Antibody Fv variants against an Activator of HSP90 ATPase

A tryptophan set in a helix marked the binding site on the target, the Activator of HSP90 ATPase from Pseudonocardiaceae, represented here by a sequence that may be a single domain. All structures and binding effects were computed, not measured.

Target sequence: MDTITREITVNAARARVWDVITQAQHLGRWFGDAGAEIDLRPGGRLTLSFEGHGTSVARVERVEEPEVFSFRWARSRETEPAPGDETLVEFTLTETADGTLVRVRESGFASLTGDAAAYHRGNTEGWAVKTAELQRYLETVPA

Starting Fv: VH: QITLKESGPTLVKPTQTLTLTCTVSGFSVEYHFLHWIRQPPGKALEWLGVIDQDGDTHYNAAFMSRLTITKDNSKNQVVLTMNNMDPVDTATYYCARTYPFGGPLAYWGQGTLVTVSS VL: DIQMTQSPSSLSASVGDRVTITCKASQDIGDGLAWYQQKPGKAPKLLIYDATKRLTGVPDRFSGSGYGTDFTFTISSLQPEDIATYFCQQYSDGRYTFGQGTKLEIK

Predicted complex (target, then binder):
């Protein structure tokens, strides 16, 4: 499979969700639980550090506030993304009657060198976990 | 902190059904894949199966006819049921979890020894 | 199923020795291999993942190498606390299979 798609609906304004998915102080709470750094611009560097698991290194691709945020990240920890060892992550935020629909799509697994099947399954679990943590963070941390 | 703990009977008779419960804390079984593994005394580890976040299961083919894994999100528990126990099923049974984003089994329970004998 | 053949089954070495353990997969698993340490009466402890990557907090003397079918685990300078059984485990196909283990003793 080439893609993973995960959607959640959150009871928060789209602008608030945008801040939470693009600012380092928030990313370091719900996503990279050992910290995050971001240069929020096309071509900027994003790092997500995970306790006991190393640092994922990414390059920001799209910053279309408040609707689209995307980056490419390396499969390998501590490694800059590069063709054959990267996937694209896209967050899309859509206003709803009761809040915001958050869509996460990761793609490019078919272009990875070597066996990508276990990596795809692991990231499927990872997005289930992290979208749940995002929803919990939005519910418990004031704007 | 993340913990997993197996509980259930330590002795079952041949042909009986084994039921073991894995109770976890520090994370929710609603969002994480949970694995069961066993180790017969002095032998290699054997993967039994996994339950995913949606409650779907995948089992080791050698055990799938006798094995059921279920979960209860409200109690933060995963349950292993294994029918028709035999003395060769004597082993330490572990529940385990990966890091987010998959990979190897990073978190293990302490295990519980189950002896199958008359 | 993917078979993991681990060697040797047991090994005796002195403190300070370099120790090498191998695993061979029956088919190409890429880098989908982990190494575990298991002390008597305890659950396995993950040391190495993705064939070569050391978990945070695991001492530098532990290392892994390999890709595809042939994998090596090395302790560069054996310490008394390293007495344990060591296992490899593949996870490339979402089914987990383990090597039979290598029992390491200090002589």

Numbering is sequential along each chain. In the starting model, heavy-chain Phe101 of CDR-H3 lay against that tryptophan, Trp127, and target Phe31, Trp73, Asn123, Gly126 and Lys130. Heavy-chain Thr98 and the backbone of heavy-chain Phe33 hydrogen-bonded to target Glu125, while heavy-chain Tyr31, His32 and Pro100 gathered around target Val129. The light chain offered a hydrogen bond from its Asp93 backbone to target Arg121. Each variant was built on and compared with the baseline, the best design up to that point.

The predicted binding call for heavy-chain Tyr31 to Arg with Phe33 to Trp, both in CDR-H1, was a loss. The tyrosine had rested on target Val129 and Ala132, and the phenylalanine on target Glu125. The variant could not be placed reliably, so its contacts were unknown. A charge facing a nonpolar patch or an oversized ring could have been responsible. The starting design remained the baseline.

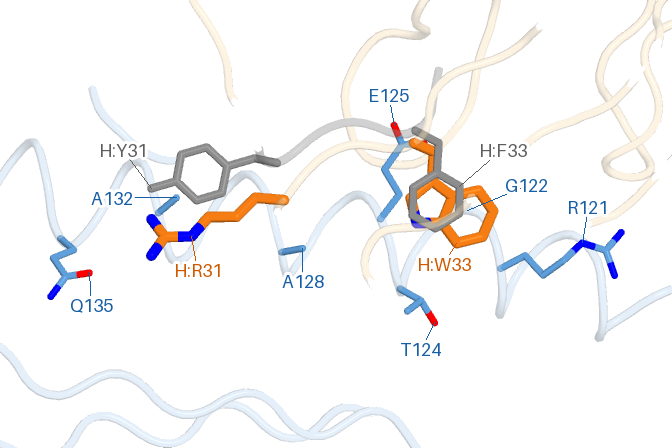
Heavy-chain Tyr31 to Arg and Phe33 to Trp, with old side chains gray, new ones orange, and target residues including Glu125, Ala128 and Ala132 blue. Each close-up shows one of several predicted models, with close polar atoms joined by dashes; a bond that most other predictions lack is treated as absent in the text.

Relative to the baseline, light-chain Gly30 to Tyr with Lys53 to Tyr was predicted to favor complex formation strongly. In CDR-L1, the glycine had made no consistent contact, whereas Tyr30 covered target Gly114 and Asp115. In CDR-L2, Tyr53 lay against target Arg77, which the lysine had only grazed. Light-chain Asp31 also gained a salt bridge to target Arg75, and light-chain Ser92 gained hydrogen bonds to target Asp115 and Arg121. The broad rings probably seated the light chain against these target loops. Both mutations entered the baseline.

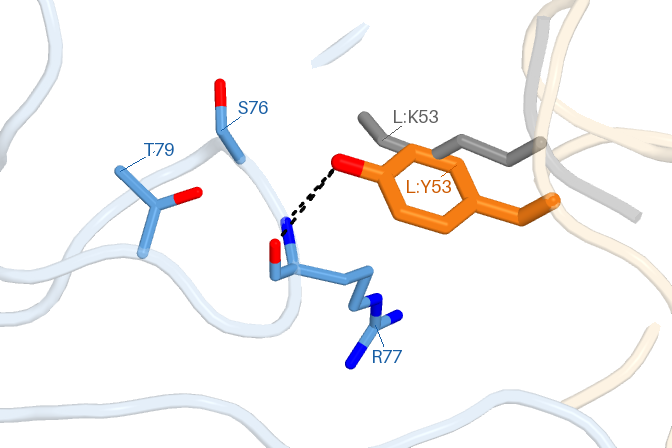
Light-chain Lys53 to Tyr beside target Ser76, Arg77 and Thr79.

Computed affinity following heavy-chain Tyr99 to Ile and light-chain Leu55 to Ala turned out essentially unchanged. In CDR-H3, isoleucine kept the tyrosine's contact with target His53 but not Gly52, and in CDR-L2, alanine skimmed Gly52 as leucine had. Light-chain Tyr49 and Thr56 gained hydrogen bonds to the target backbone, while heavy-chain Pro100 left target Val129. These shifts may have cancelled, and neither mutation was kept.

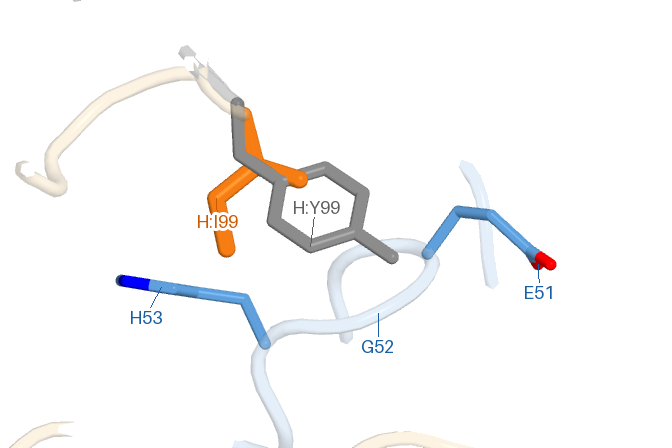
Heavy-chain Tyr99 to Ile beside target Glu51, Gly52 and His53.

If heavy-chain His32 to Met and light-chain Ile29 to Tyr went ahead, the prediction was that the baseline would be much the better binder. Methionine gave up the histidine's contact with target Val129 and only brushed Glu125. The tyrosine found no stable partner, where isoleucine had just reached target Asp115. Their neighbors suffered too: heavy-chain Tyr31 lost target Val129, and light-chain Tyr30 lost target Gly114 and Asp115. The original residues may have supported the shapes of CDR-H1 and CDR-L1, and both were retained.

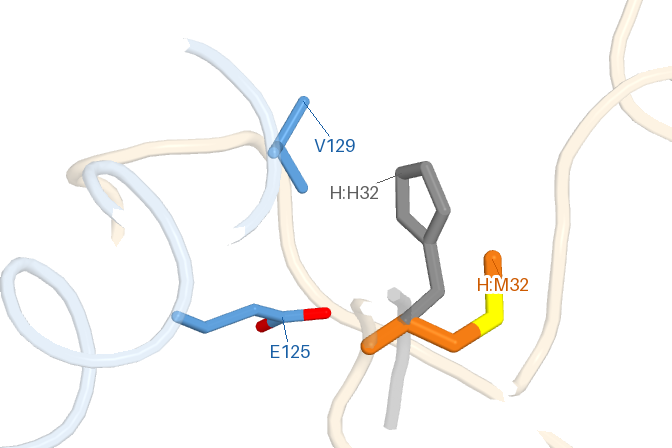
Heavy-chain His32 to Met near target Glu125 and Val129.

With light-chain Tyr30 to His, the Fv ranked far below the baseline in predicted binding. The smaller, more polar ring lost target Gly114 and scarcely reached Asp115, and the hydrogen bond from light-chain Ser92 to Asp115 disappeared. This single mutation isolated position 30, suggesting that a large ring was needed to cover the backbone left exposed at the target's glycine. Tyrosine stayed.

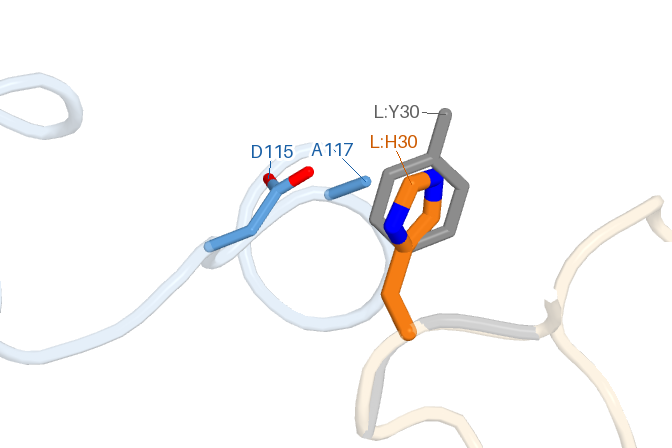
Light-chain Tyr30 to His near target Asp115 and Ala117, with the old binder laid onto the new pose.

For heavy-chain Thr98 to Leu with light-chain Leu55 to Phe, the computed binding call was a loss. Leucine could not replace the CDR-H3 threonine's hydrogen bond to target Glu125 and made only glancing contact. Phenylalanine met target Gly52 more fully than its predecessor had. Depriving the carboxylate of a partner seemed the likelier cost, although the mutations were not separated. Both were dropped.

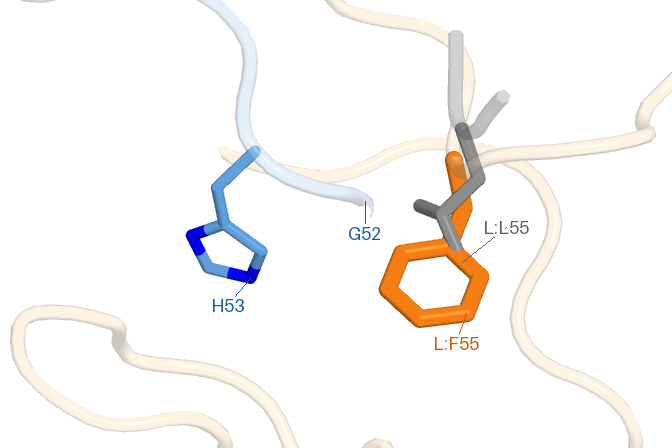
Light-chain Leu55 to Phe beside target Gly52 and His53.

Compared with the baseline, light-chain Gly94 to Val seemed to favor complex formation in the model. This CDR-L3 glycine had hardly reached target Arg121, but valine pressed against it, plausibly giving the arginine's long side chain a nonpolar support. The backbone of light-chain Tyr91 also gained a hydrogen bond to Arg121, and light-chain Tyr49 met target Arg77. Val94 joined the baseline.

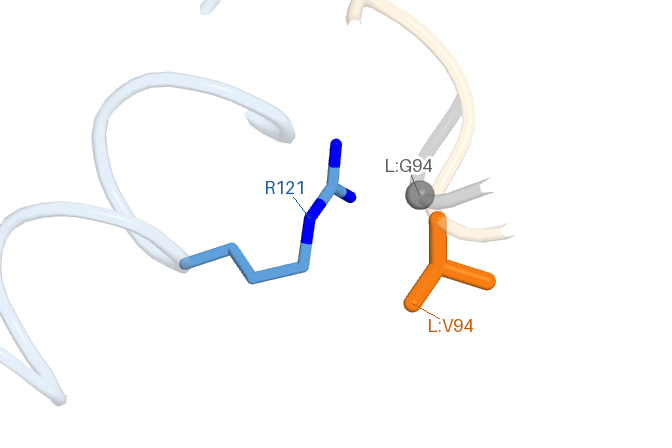
Light-chain Gly94 to Val beside target Arg121.

Predicted affinity after heavy-chain Tyr31 to Trp came out about the same. Tryptophan covered target Ala128, Val129 and Ala132 as tyrosine had and extended to Arg6, while light-chain Tyr49 lost target Arg77. The extra ring area apparently brought no net benefit on this small helical patch, and the baseline stood.

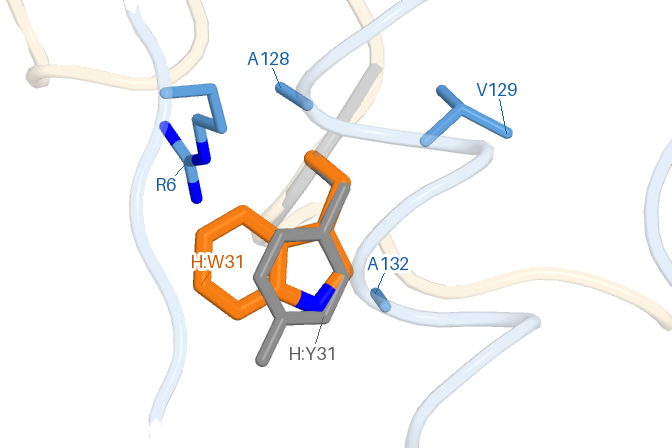
Heavy-chain Tyr31 to Trp with target Arg6, Ala128, Val129 and Ala132.

If heavy-chain Tyr31 to Phe went ahead, the baseline was expected to be matched as a binder. Phenylalanine preserved the contacts with target Ala128, Val129 and Ala132, and light-chain Thr56 gained a hydrogen bond to the backbone of target Gly52. The hydroxyl appeared dispensable against these nonpolar residues, though tyrosine was retained.

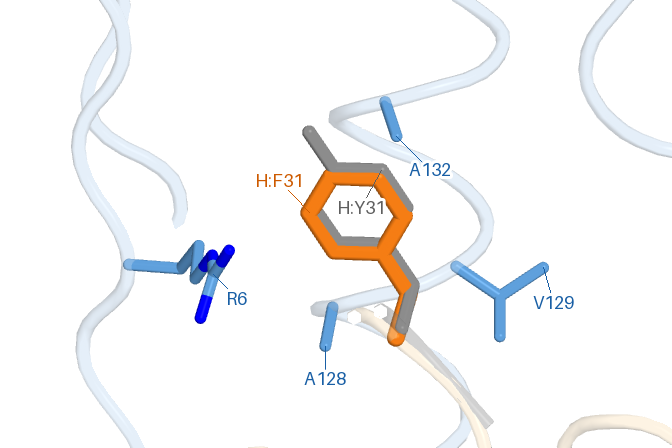
Heavy-chain Tyr31 to Phe with target Arg6, Ala128, Val129 and Ala132.

With heavy-chain Tyr99 to Asn, the Fv ranked alongside the baseline in modelled binding. Like isoleucine, asparagine stayed against target His53 and let go of Gly52. That a small polar residue could stand in suggested that the ring contributed little. The mutation was not carried forward.

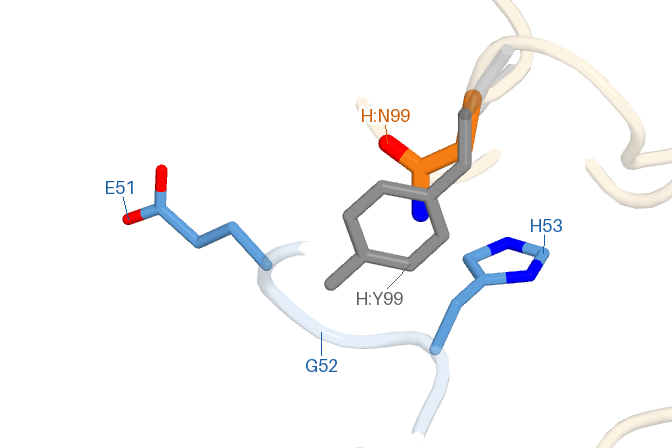
Heavy-chain Tyr99 to Asn beside target Glu51, Gly52 and His53.

The predicted call for light-chain Tyr30 to Gln with Asp31 to Tyr was a large loss of binding. Glutamine did not hold the ring's place on target Gly114 and Asp115, and position 31 traded its salt bridge with target Arg75 for a hydrogen bond to Arg77. Heavy-chain contacts shifted as well: Tyr31 left target Val129, Tyr99 moved from target His53 to Glu51, and Phe101 exchanged target Phe31 for His53. Losing both CDR-L1 anchors may have tilted the Fv, and the variant was set aside.

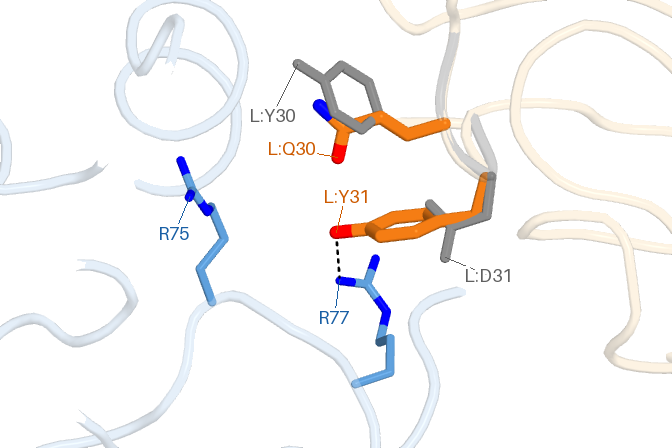
Light-chain Tyr30 to Gln and Asp31 to Tyr near target Arg75 and Arg77, with the old binder laid onto the new pose.

Relative to the baseline, light-chain Tyr30 to Trp with Tyr91 to Thr seemed to leave predicted complex formation unaffected. Tryptophan covered target Gly114 and Asp115 just as tyrosine had, consistent with a need for a large aromatic face. Position 91 bonded to target Arg121 through its backbone, which threonine did too. Neither mutation was adopted.

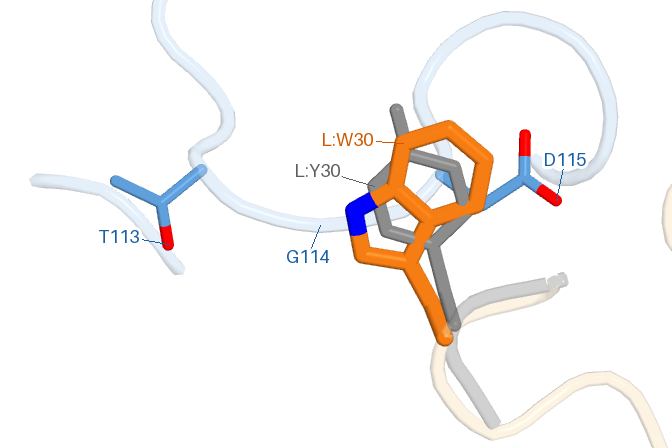
Light-chain Tyr30 to Trp beside target Thr113, Gly114 and Asp115.

Modelled affinity following heavy-chain Tyr99 to Trp turned out much the same. Tryptophan touched target His53 but no longer Gly52, and heavy-chain Pro100 gained a backbone-to-backbone hydrogen bond with target Gly126. Added bulk seemed to matter as little as reduced bulk, and the baseline was kept.

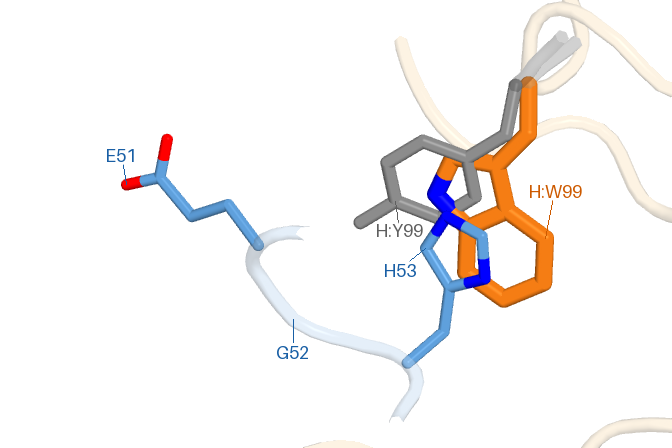
Heavy-chain Tyr99 to Trp beside target Glu51, Gly52 and His53.

If heavy-chain Asp52 to Tyr and Pro104 to Asp went ahead, the baseline was predicted to be outperformed. Neither original residue had engaged the target consistently. Now Tyr52 in CDR-H2 lay against target Arg121, and Asp104 in CDR-H3 hydrogen-bonded to target His53. Among other shifts, heavy-chain Phe101 gained a backbone hydrogen bond with target Gly122, while light-chain Tyr49 lost target Arg77. Aromatic rings pair well with arginine, and carboxylates with histidine, so either mutation or both could have helped. Both entered the baseline.

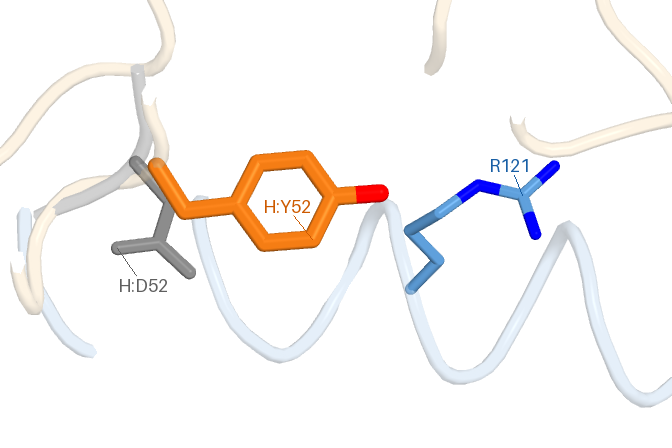
Heavy-chain Asp52 to Tyr beside target Arg121.

With heavy-chain Tyr99 to Lys, the Fv ranked level with the new baseline in predicted binding. The tyrosine had by then been resting on target Phe50 and His53. Lysine kept His53 and exchanged Phe50 for a hydrogen bond to the backbone of target Glu51, apparently an even trade. It was not kept.

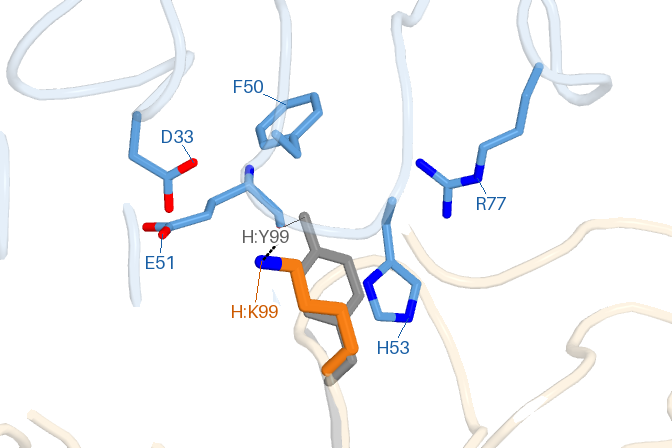
Heavy-chain Tyr99 to Lys among target Asp33, Phe50, Glu51, His53 and Arg77.

The computed binding call for heavy-chain Tyr99 to Ala with light-chain Tyr91 to Leu was no appreciable change. Even alanine reached target His53, and leucine preserved the backbone bond to target Arg121. Heavy-chain Phe101 took over the contact with target Phe50, while heavy-chain Pro100 lost target Glu125. Neither tyrosine ring appeared essential, and the baseline was left as it was.

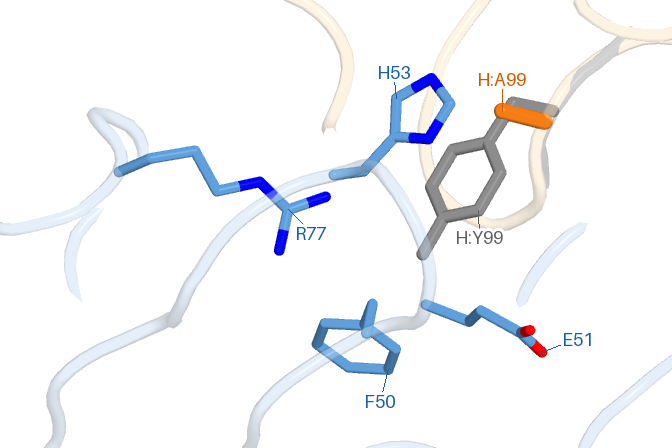
Heavy-chain Tyr99 to Ala among target Phe50, Glu51, His53 and Arg77.

The best design overall carried light-chain Gly30 to Tyr, Lys53 to Tyr and Gly94 to Val, with heavy-chain Asp52 to Tyr and Pro104 to Asp. It ranked far above the start in predicted binding, and its interface was modelled with confidence.

Final Fv: VH: QITLKESGPTLVKPTQTLTLTCTVSGFSVEYHFLHWIRQPPGKALEWLGVIYQDGDTHYNAAFMSRLTITKDNSKNQVVLTMNNMDPVDTATYYCARTYPFGGDLAYWGQGTLVTVSS VL: DIQMTQSPSSLSASVGDRVTITCKASQDIYDGLAWYQQKPGKAPKLLIYDATYRLTGVPDRFSGSGYGTDFTFTISSLQPEDIATYFCQQYSDVRYTFGQGTKLEIK

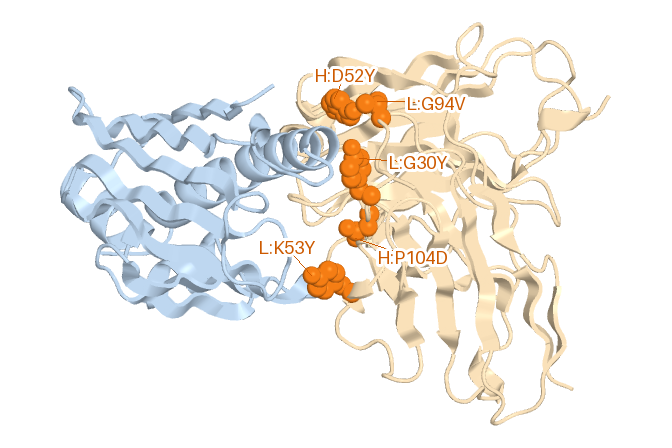
The whole final complex, with the target pale blue, the binder pale orange, and side chains that differ from the start as orange spheres.

On the heavy chain, the predictions favored an aromatic residue at position 31 over the nonpolar patch around target Val129, His32 beside it, and a hydrogen-bond donor such as Thr98 for target Glu125. Heavy-chain Phe101 occupied the center at target Trp127, although it was never varied. On the light chain, they favored tyrosine or tryptophan at position 30 over target Gly114 and Asp115, an acid at 31 facing target Arg75, and valine at 94 against target Arg121. Light-chain Tyr53 on target Arg77, heavy-chain Tyr52 on target Arg121 and heavy-chain Asp104 at target His53 were supported only as parts of paired mutations.

Heavy-chain position 99 and light-chain position 91 tolerated every replacement tried. The clearest thing to avoid was a smaller, polar residue at light-chain position 30. Paired mutations also counselled against removing the polar partners of target Glu125 and Arg75, combining charge at heavy-chain position 31 with bulk at 33, or disturbing heavy-chain His32 and light-chain Ile29 beside the contacting rings.